Designing an antibody Fv against ribosomal protein uL24c

The target is large ribosomal subunit protein uL24c from the PX clade: MEKKRRLKKGDEVKIISGAYKGEFGIIKKVLTKSNKIIVNSINIKVKHIKPSRISQTGNIKRFEFPIHISNVSLRKGVENS

The starting Fv, with its heavy chain (HC) and light chain (LC) each numbered sequentially: VH: QVQLVQSGAEVKKPGSSVKVSCKASGGTYDDLSISWVRQAPGQGLEWMGWILASVDKTNYAQKFQGRVIITADESSNTAYMELNSLKSEDTAVYYCAKSLTIMGLINGRPRPIPVFIWGQGTMVTVSS VL: DIVLTQTPLSLPVSLGDQASISCRSSQSLLDDDGDTYLHWYLQKPGQSPKLLIYKVSNRLSGVPDRFSGSGSGTDFTLKISRVEAEDLGVYFCSQRLGAYRFTFGAGTKLELK

Backbone model:
Amino acid sequence: MEKKRRLKKGDEVKIISGAYKGEFGIIKKVLTKSNKIIVNSINIKVKHIKPSRISQTGNIKRFEFPIHISNVSLRKGVENS
Amino acid sequence: QVQLVQSGAEVKKPGSSVKVSCKASGGTYDDLSISWVRQAPGQGLEWMGWILASVDKTNYAQKFQGRVIITADESSNTAYMELNSLKSEDTAVYYCAKSLTIMGLINGRPRPIPVFIWGQGTMVTVSS
Amino acid sequence: DIVLTQTPLSLPVSLGDQASISCRSSQSLLDDDGDTYLHWYLQKPGQSPKLLIYKVSNRLSGVPDRFSGSGSGTDFTLKISRVEAEDLGVYFCSQRLGAYRFTFGAGTKLELK
């Protein structure tokens, strides 16, 4: 009886293609115009960040970049239980 | 490197509550994703629950549902675990751990790798 | 919840010995994608756990070939063919059910006799 649903913030997904295939993550943001999502700790790109007092040990910053929705499958949707 | 620093040891009476803090510092991550794990003396590691602050999502192990509250303060990059209605069986070392996936090499190929970064642990003793 | 039971909890060895560490799961770890998400970690004092073996038997680059993982279903083994001093520490098996649920064994301390 279950219907395919739109992906939403908080959904658990599995990456089914690309470099992160086989990994799991939680959707942080849905970019509906481009059919992309940002998934916690997935598709991280590295940028060099100038050293600061606060970031002494981390002069490299990692950012989650968008993934097209065709590269994921829903594992567990957001529910109250 | 990301480091997790926990609050100090506590001695509690049965029926009371404890709230352990876990501050993430260093590194470049702005996403506060923290699991809580405990280890009673002579026992295995027991996952208690998890929070991802950026999407305000928590999940608790069924054993602790109703007794544990995991929260986060993104402005201070600190997560908290509160355990209520303490019993002597809750005597344990409580750890926070940060789980993330990074690209690493397996057989020379870039592959996603799960990594855990652990706090130093907080001893909680529940005694009369 | 899945429980991982490691044996032994302490494994005293001499350098050059073979070591074998067992991990048993309360449920099958075979995922519906056909993969088994059982991993082995080594943790040295003051350090975070470092992954050695991914999905039962896959060694990361830089992990010596004296480490091997095997098993299926609920029973898994990590073997070290010739223990070296750098191999000493606590070994954990771990499983991943999803994005945020992870289970660890209690650990096996590999130490000198």

All structures here are computed, and every effect on binding is a prediction model's judgment of the interface rather than a measurement.

Trial 1 makes HC Y29F + HC L52Y, and by the model the Fv is about as likely to bind as the starting design, which remains the baseline. Neither version settles into a reliable pose, so the aromatic replacements in CDR-H1 and CDR-H2 cannot be interpreted through contacts.

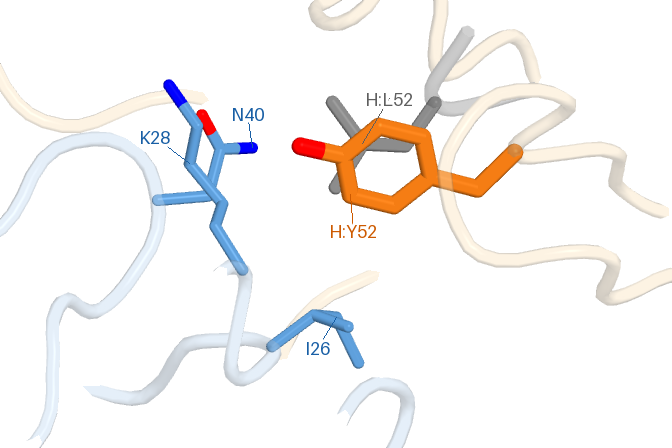
HC L52Y with target I26, K28 and N40, showing the old side chain in gray, the new one in orange and target residues in blue. In every panel, a dashed line is a polar contact in that particular model; a bond that most other predictions lack is treated as absent in the text.

Trial 2, HC L52V + HC M103L, also leaves predicted binding about level. Both positions stay hydrophobic. HC V52 grazes target I26 and N40, and HC L103 in CDR-H3 brushes target Y20, but these faint contacts bring no clear gain and the pair is set aside.

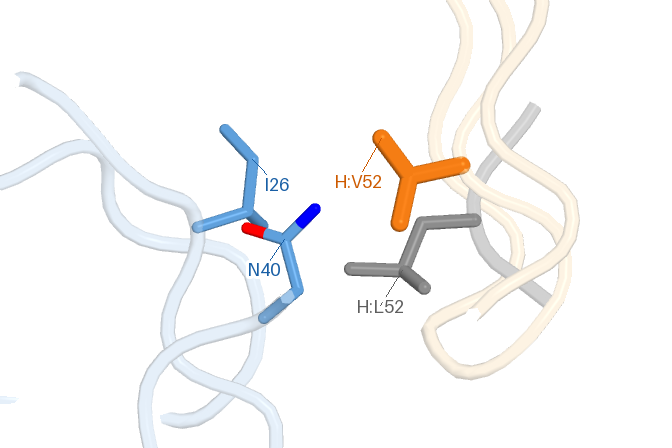
HC L52V beside target I26 and N40.

Trial 3 combines HC S54E + LC R96E and is expected to give a weaker binder. The changes make CDR-H2 and CDR-L3 more negative. That might seem to suit a lysine-rich target, but no dependable pose emerges to explain the loss.

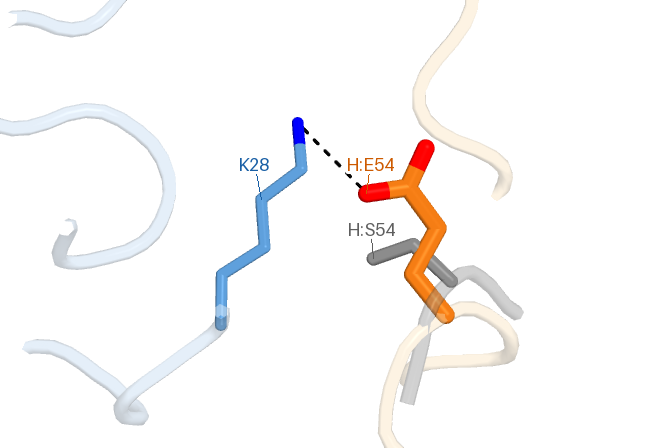
HC S54E near target K28.

With HC S54A + HC L100T + LC L97R + LC R101G, trial 4 is less likely to bind, by the model. The Fv's placement is still uncertain, and the loss cannot be traced to a particular change in CDR-H2, CDR-H3 or CDR-L3.

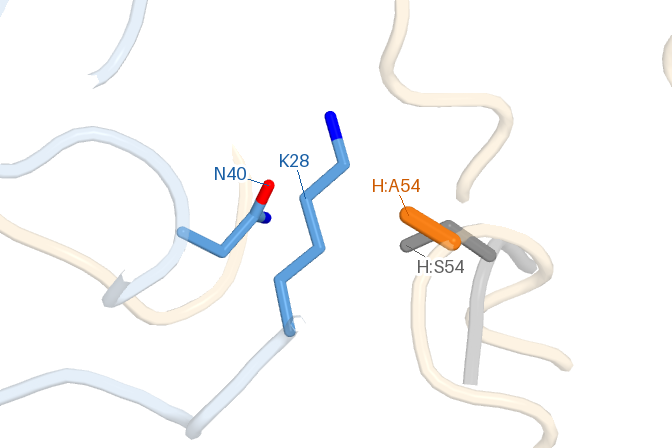
HC S54A near target K28 and N40.

Trial 5 makes the single change LC G34D, is expected to bind more strongly, and becomes the baseline. The new CDR-L1 aspartate has no stable contact with the target, yet the complex now has a defined pose. HC L52 and LC Y100 lie against target I26, and LC D33 forms a salt bridge with target K14. The benefit may be indirect, from restraining the loop by replacing a flexible glycine or from adding negative charge near a basic surface.

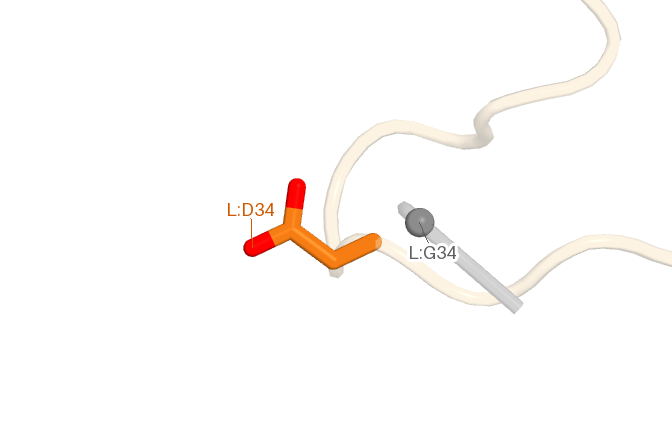
LC G34D, with no target residue close enough to draw.

Trial 6 tries HC L52G + HC S54R + LC Y100G + LC R101K, and the model finds it less likely to bind. In the baseline, HC L52 rests on target I26 and N40, while LC Y100 covers target I26 and hydrogen-bonds to target N40. HC S54 and LC R101 make only glancing contacts. The variant loses its defined pose, plausibly because the glycines strip away the packing around target I26, though neither is tested alone.

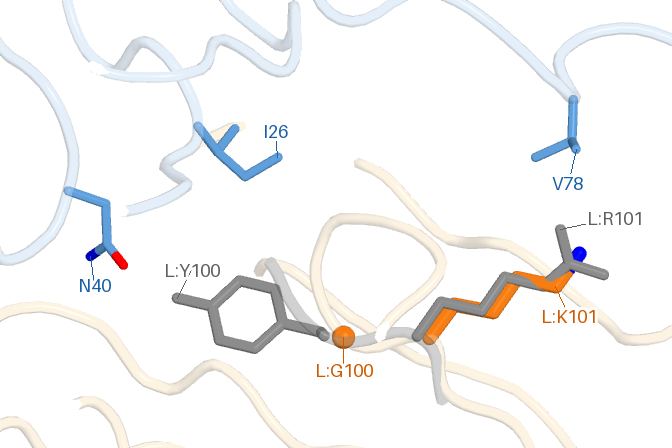
LC R101K and LC Y100G with target I26, N40 and V78, the variant laid onto the earlier design's pose.

HC D56G + HC S99R, in trial 7, yields what is expected to be a stronger binder, and both changes join the baseline. HC position 56 in CDR-H2 has no lasting contact before or after. In CDR-H3, HC S99 had none either, but the longer arginine hydrogen-bonds to the backbone of target F24. HC T101 gains a hydrogen bond to the backbone of target S41, and LC D34 takes over the salt bridge to target K14 from LC D33. Some packing on target E23 and F24 is lost. The arginine's reach is an appealing explanation, but the glycine may contribute too.

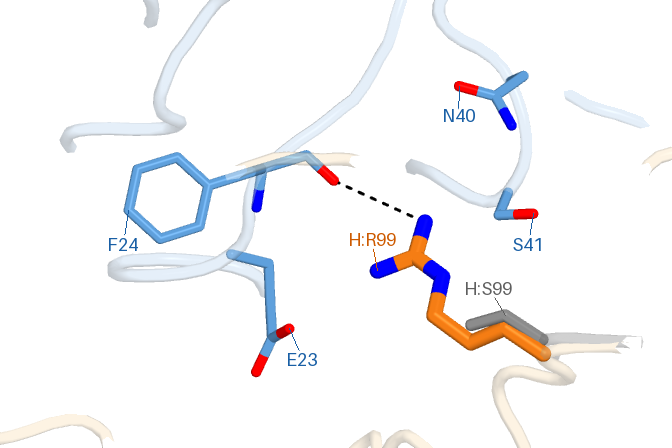
HC S99R with target E23, F24, N40 and S41, the old binder laid onto the new pose.

Trial 8 introduces LC Y37R + LC Y100R and is predicted to be a weaker binder. In CDR-L1, LC R37 keeps the tyrosine's hydrogen bond to the backbone of target G22 but brings a positive charge close to target K14. LC R100 leaves target I26 for salt bridges with target E12 and E79. Meanwhile LC D31 loses its salt bridge to target R75, and LC D34 its bridge to target K14. The new charge pairs apparently do not repay the repulsion and lost contacts.

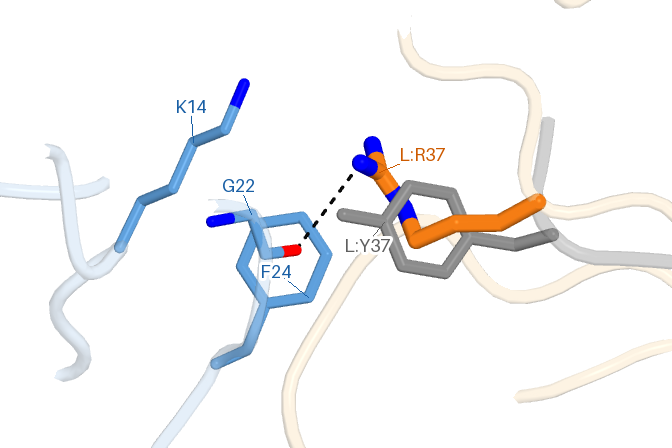
LC Y37R with target K14, G22 and F24.

For trial 9, HC D31S + HC P114V + LC Y37F + LC R96K, the likelihood of binding is essentially unchanged by the model, and the baseline stays. HC S31 trades a salt bridge with target K28 for a hydrogen bond and escapes the like charge of target E64. HC V114 extends its packing from target E23 to Y20, and LC K96 pairs with target E23. LC F37 cannot hydrogen-bond to target G22, and the LC salt bridges from D31, D34 and K55 to target R75, K14 and E23, respectively, disappear. Gains and losses may simply cancel.

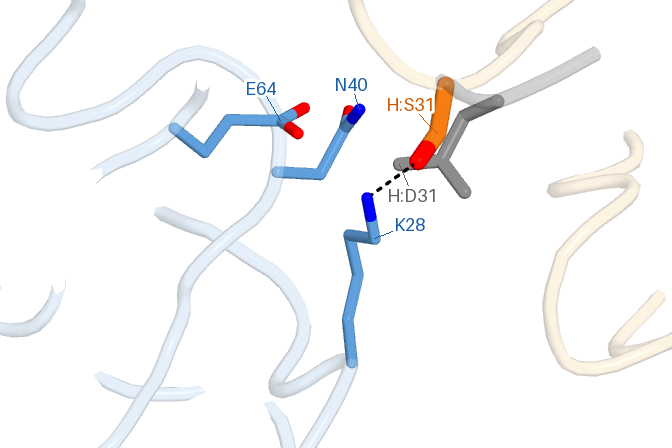
HC D31S with target K28, N40 and E64.

Trial 10 tests LC D33A alone, which lowers the modelled likelihood of binding. The aspartate had no persistent contact, and the alanine only skims target K14. The losses are elsewhere: LC D31 parts from target R75, LC D34 from target K14, and LC A99 stops packing on target E12. In this baseline, LC D33 may help hold the acidic loop in place.

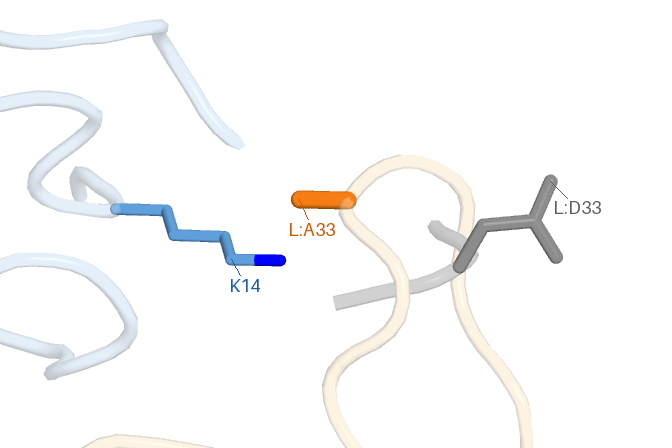
LC D33A near target K14.

In trial 11, HC S54L is expected to make a much weaker binder. The serine sat at the fringe of target K9 and K28. The leucine packs against target K28 and makes a backbone hydrogen bond to target K9, but HC L52 comes off target N40, LC D34 loses target K14, and LC R101 approaches the like-charged target K76. Added bulk here may push the Fv out of position, although size would not explain the loss in trial 4, which put alanine here among other changes.

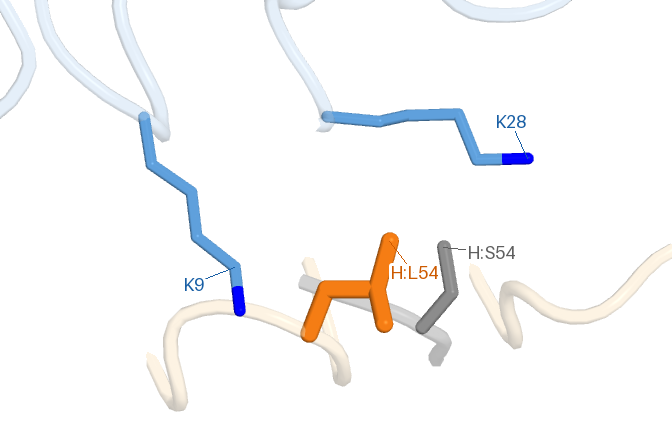
HC S54L with target K9 and K28.

Trial 12 brings HC P112D + LC Y37L + LC L97F + LC A99V and is far less likely to bind, by the model. HC P112 in CDR-H3 lay against target A19 and Y20, whereas the aspartate hardly reaches target Y20. LC L37 keeps contact with target F24 but loses G22. LC F97 settles against target R75, which loses its salt bridge with LC D31. LC V99 retains the alanine's contacts, but neighboring LC Y100 leaves target I26. Lost packing at several sites is a plausible cause, with no single change identifiable as the culprit.

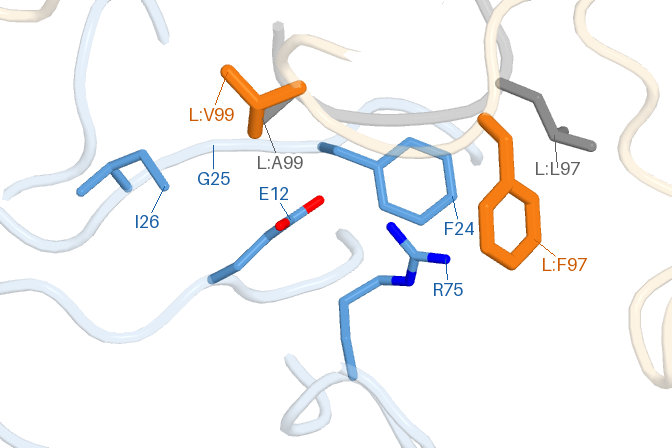
LC A99V and LC L97F with target E12, F24, G25, I26 and R75.

A weaker binder is predicted for trial 13, HC D30G + LC D32E. The glycine removes a negative charge near target E64, which ought to help, while LC E32 loses the aspartate's slight touch on target K14. LC D33 and LC D35 replace LC D34 as partners of target K14, and the salt bridges to target R75 and from LC K55 to target E23 vanish. Any relief from repulsion seems outweighed by this rearrangement.

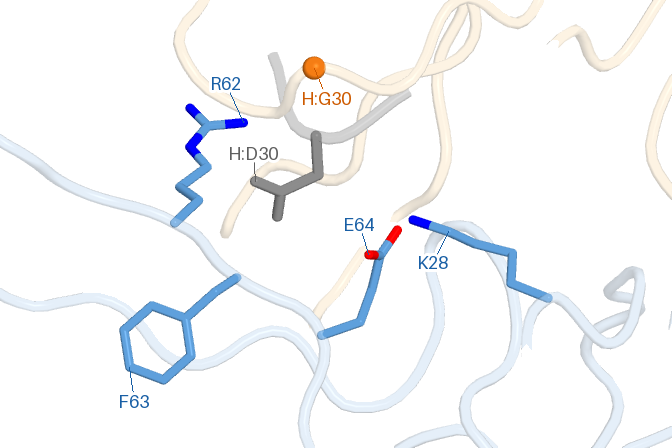
HC D30G with target K28, R62, F63 and E64.

Trial 14, HC S54A + HC P112N + LC D31N + LC Y37F, is less likely to bind in the model. HC A54 makes the same marginal contacts as serine, and HC N112 hydrogen-bonds to target Y20 but gives up target A19. Neutral LC N31 cannot keep the aspartate's salt bridges with target K14 and R75, and LC F37 drops the hydrogen bond to target G22. Weaker attraction to the basic patch could contribute, but the changes are not separated.

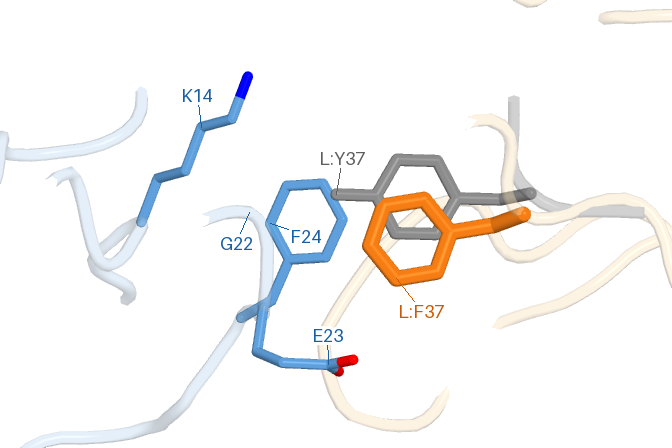
LC Y37F with target K14, G22, E23 and F24.

LC G98Y, in trial 15, is expected to weaken binding. The CDR-L3 glycine lay just within reach of target E12 and F24, whereas the tyrosine packs on target V78. HC W50 loses target I26, LC Y37 no longer packs on target G22, and the bridge from LC D34 to target K14 breaks. The ring seems to gain a peripheral contact at the expense of central ones.

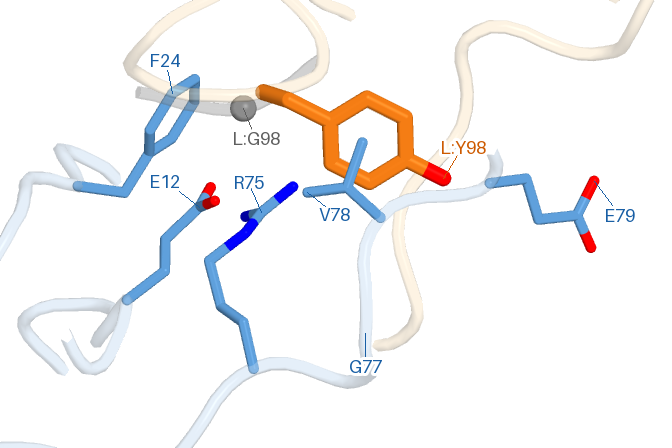
LC G98Y with target E12, F24, R75, G77, V78 and E79.

Trial 16 makes LC A99W, and the model rates it less likely to bind. The alanine forms a backbone hydrogen bond with target E12 and nestles against target E12, F24, G25 and I26. Tryptophan keeps all of this and reaches target N40 and S41, while target K14 switches from LC D34 to LC D33 and D35. The contacts do not clearly explain the loss, though a site already snug around alanine may accommodate bulk poorly.

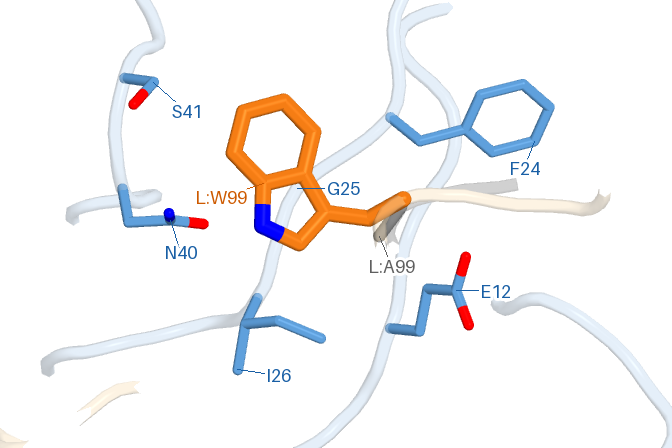
LC A99W with target E12, F24, G25, I26, N40 and S41.

Trial 17, LC Y37W, likewise gives a predicted weaker binder. The larger ring lies on target G22 and E23, losing target F24 and the hydrogen bond to the G22 backbone. LC salt bridges to target K14, E23 and R75 break, and new hydrogen bonds from HC Y29 to target N40, S41 and E64 do not compensate. The tryptophan may disturb how the light chain sits.

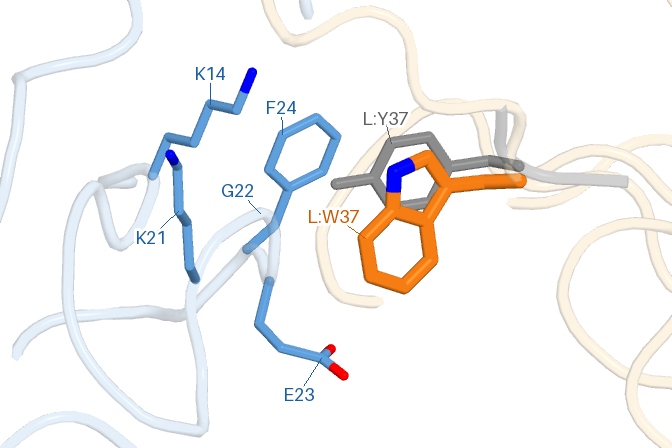
LC Y37W with target K14, K21, G22, E23 and F24.

Trial 18 combines HC P110F + LC D33A + LC Y37N + LC L97N, is more likely to bind by the model, and becomes the baseline. The pose shifts. HC F110 in CDR-H3 now grazes target A19, LC A33 packs on target K21, and LC N37 withdraws from steady contact. LC N97 hydrogen-bonds to target R75, which leucine only brushed. HC R99 exchanges its hydrogen bond to target F24 for a salt bridge with target E23, and HC T101 packs on target S41 and I44. Since LC D33A was unfavorable alone, the gain probably depends on the other changes or the new pose, and no single change can be credited.

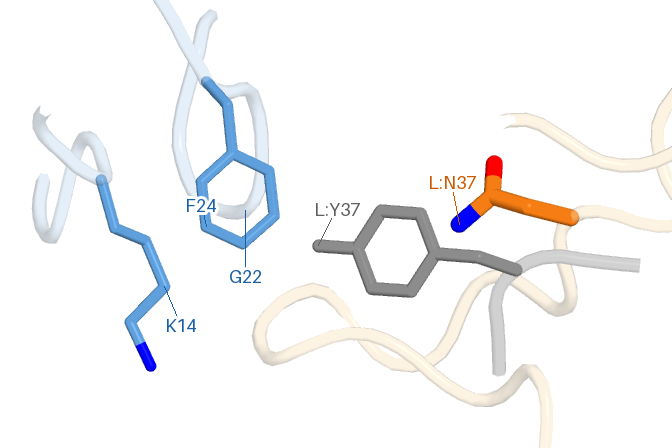
LC Y37N with target K14, G22 and F24.

The trial 18 design is the best overall, carrying HC D56G + HC S99R + HC P110F + LC D33A + LC G34D + LC Y37N + LC L97N. It is expected to be a much stronger binder than the start, although its modelled interface is only moderately confident.

Its sequence is: VH: QVQLVQSGAEVKKPGSSVKVSCKASGGTYDDLSISWVRQAPGQGLEWMGWILASVGKTNYAQKFQGRVIITADESSNTAYMELNSLKSEDTAVYYCAKRLTIMGLINGRFRPIPVFIWGQGTMVTVSS VL: DIVLTQTPLSLPVSLGDQASISCRSSQSLLDDADDTNLHWYLQKPGQSPKLLIYKVSNRLSGVPDRFSGSGSGTDFTLKISRVEAEDLGVYFCSQRNGAYRFTFGAGTKLELK

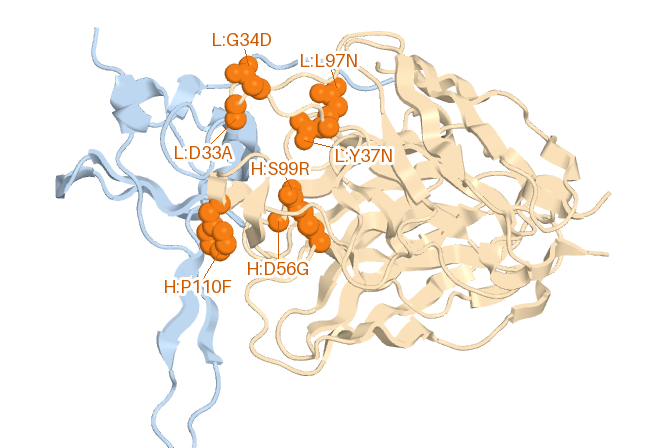
The whole final complex, with the target in pale blue, the binder in pale orange and side chains that differ from the start as orange spheres.

The predictions favor a binder that covers target I26 with hydrophobic and aromatic side chains, here HC W50, HC L52, HC V55 and LC Y100. Beside them, a small residue at LC 99 fits against target F24 and G25 and bonds through its backbone to target E12. CDR-H3 extends the interface, with HC M103 and HC P112 on target Y20, HC T101 against target S41, I44 and R62, and HC R111 bonding to the backbone of target A19 and K21.

Around this core, the model favors complementary polar groups: arginine at HC 99 for target E23, aspartate at LC 32 for target K14 and at HC 31 for target K28, and a hydrogen-bonding partner such as LC N97 for target R75. LC G34D is the only change that improves predicted binding on its own, but its salt bridge is not a constant feature, and target K14 changes partners readily within the acidic CDR-L1.

The clearest things to avoid, by these predictions, are bulky replacements at HC 54, LC 98 and LC 99, and tryptophan at LC 37. Combinations that remove packing from target I26 or put positive charge beside target K14 also fare poorly. An added contact is best judged alongside what the rest of the interface gives up to make it.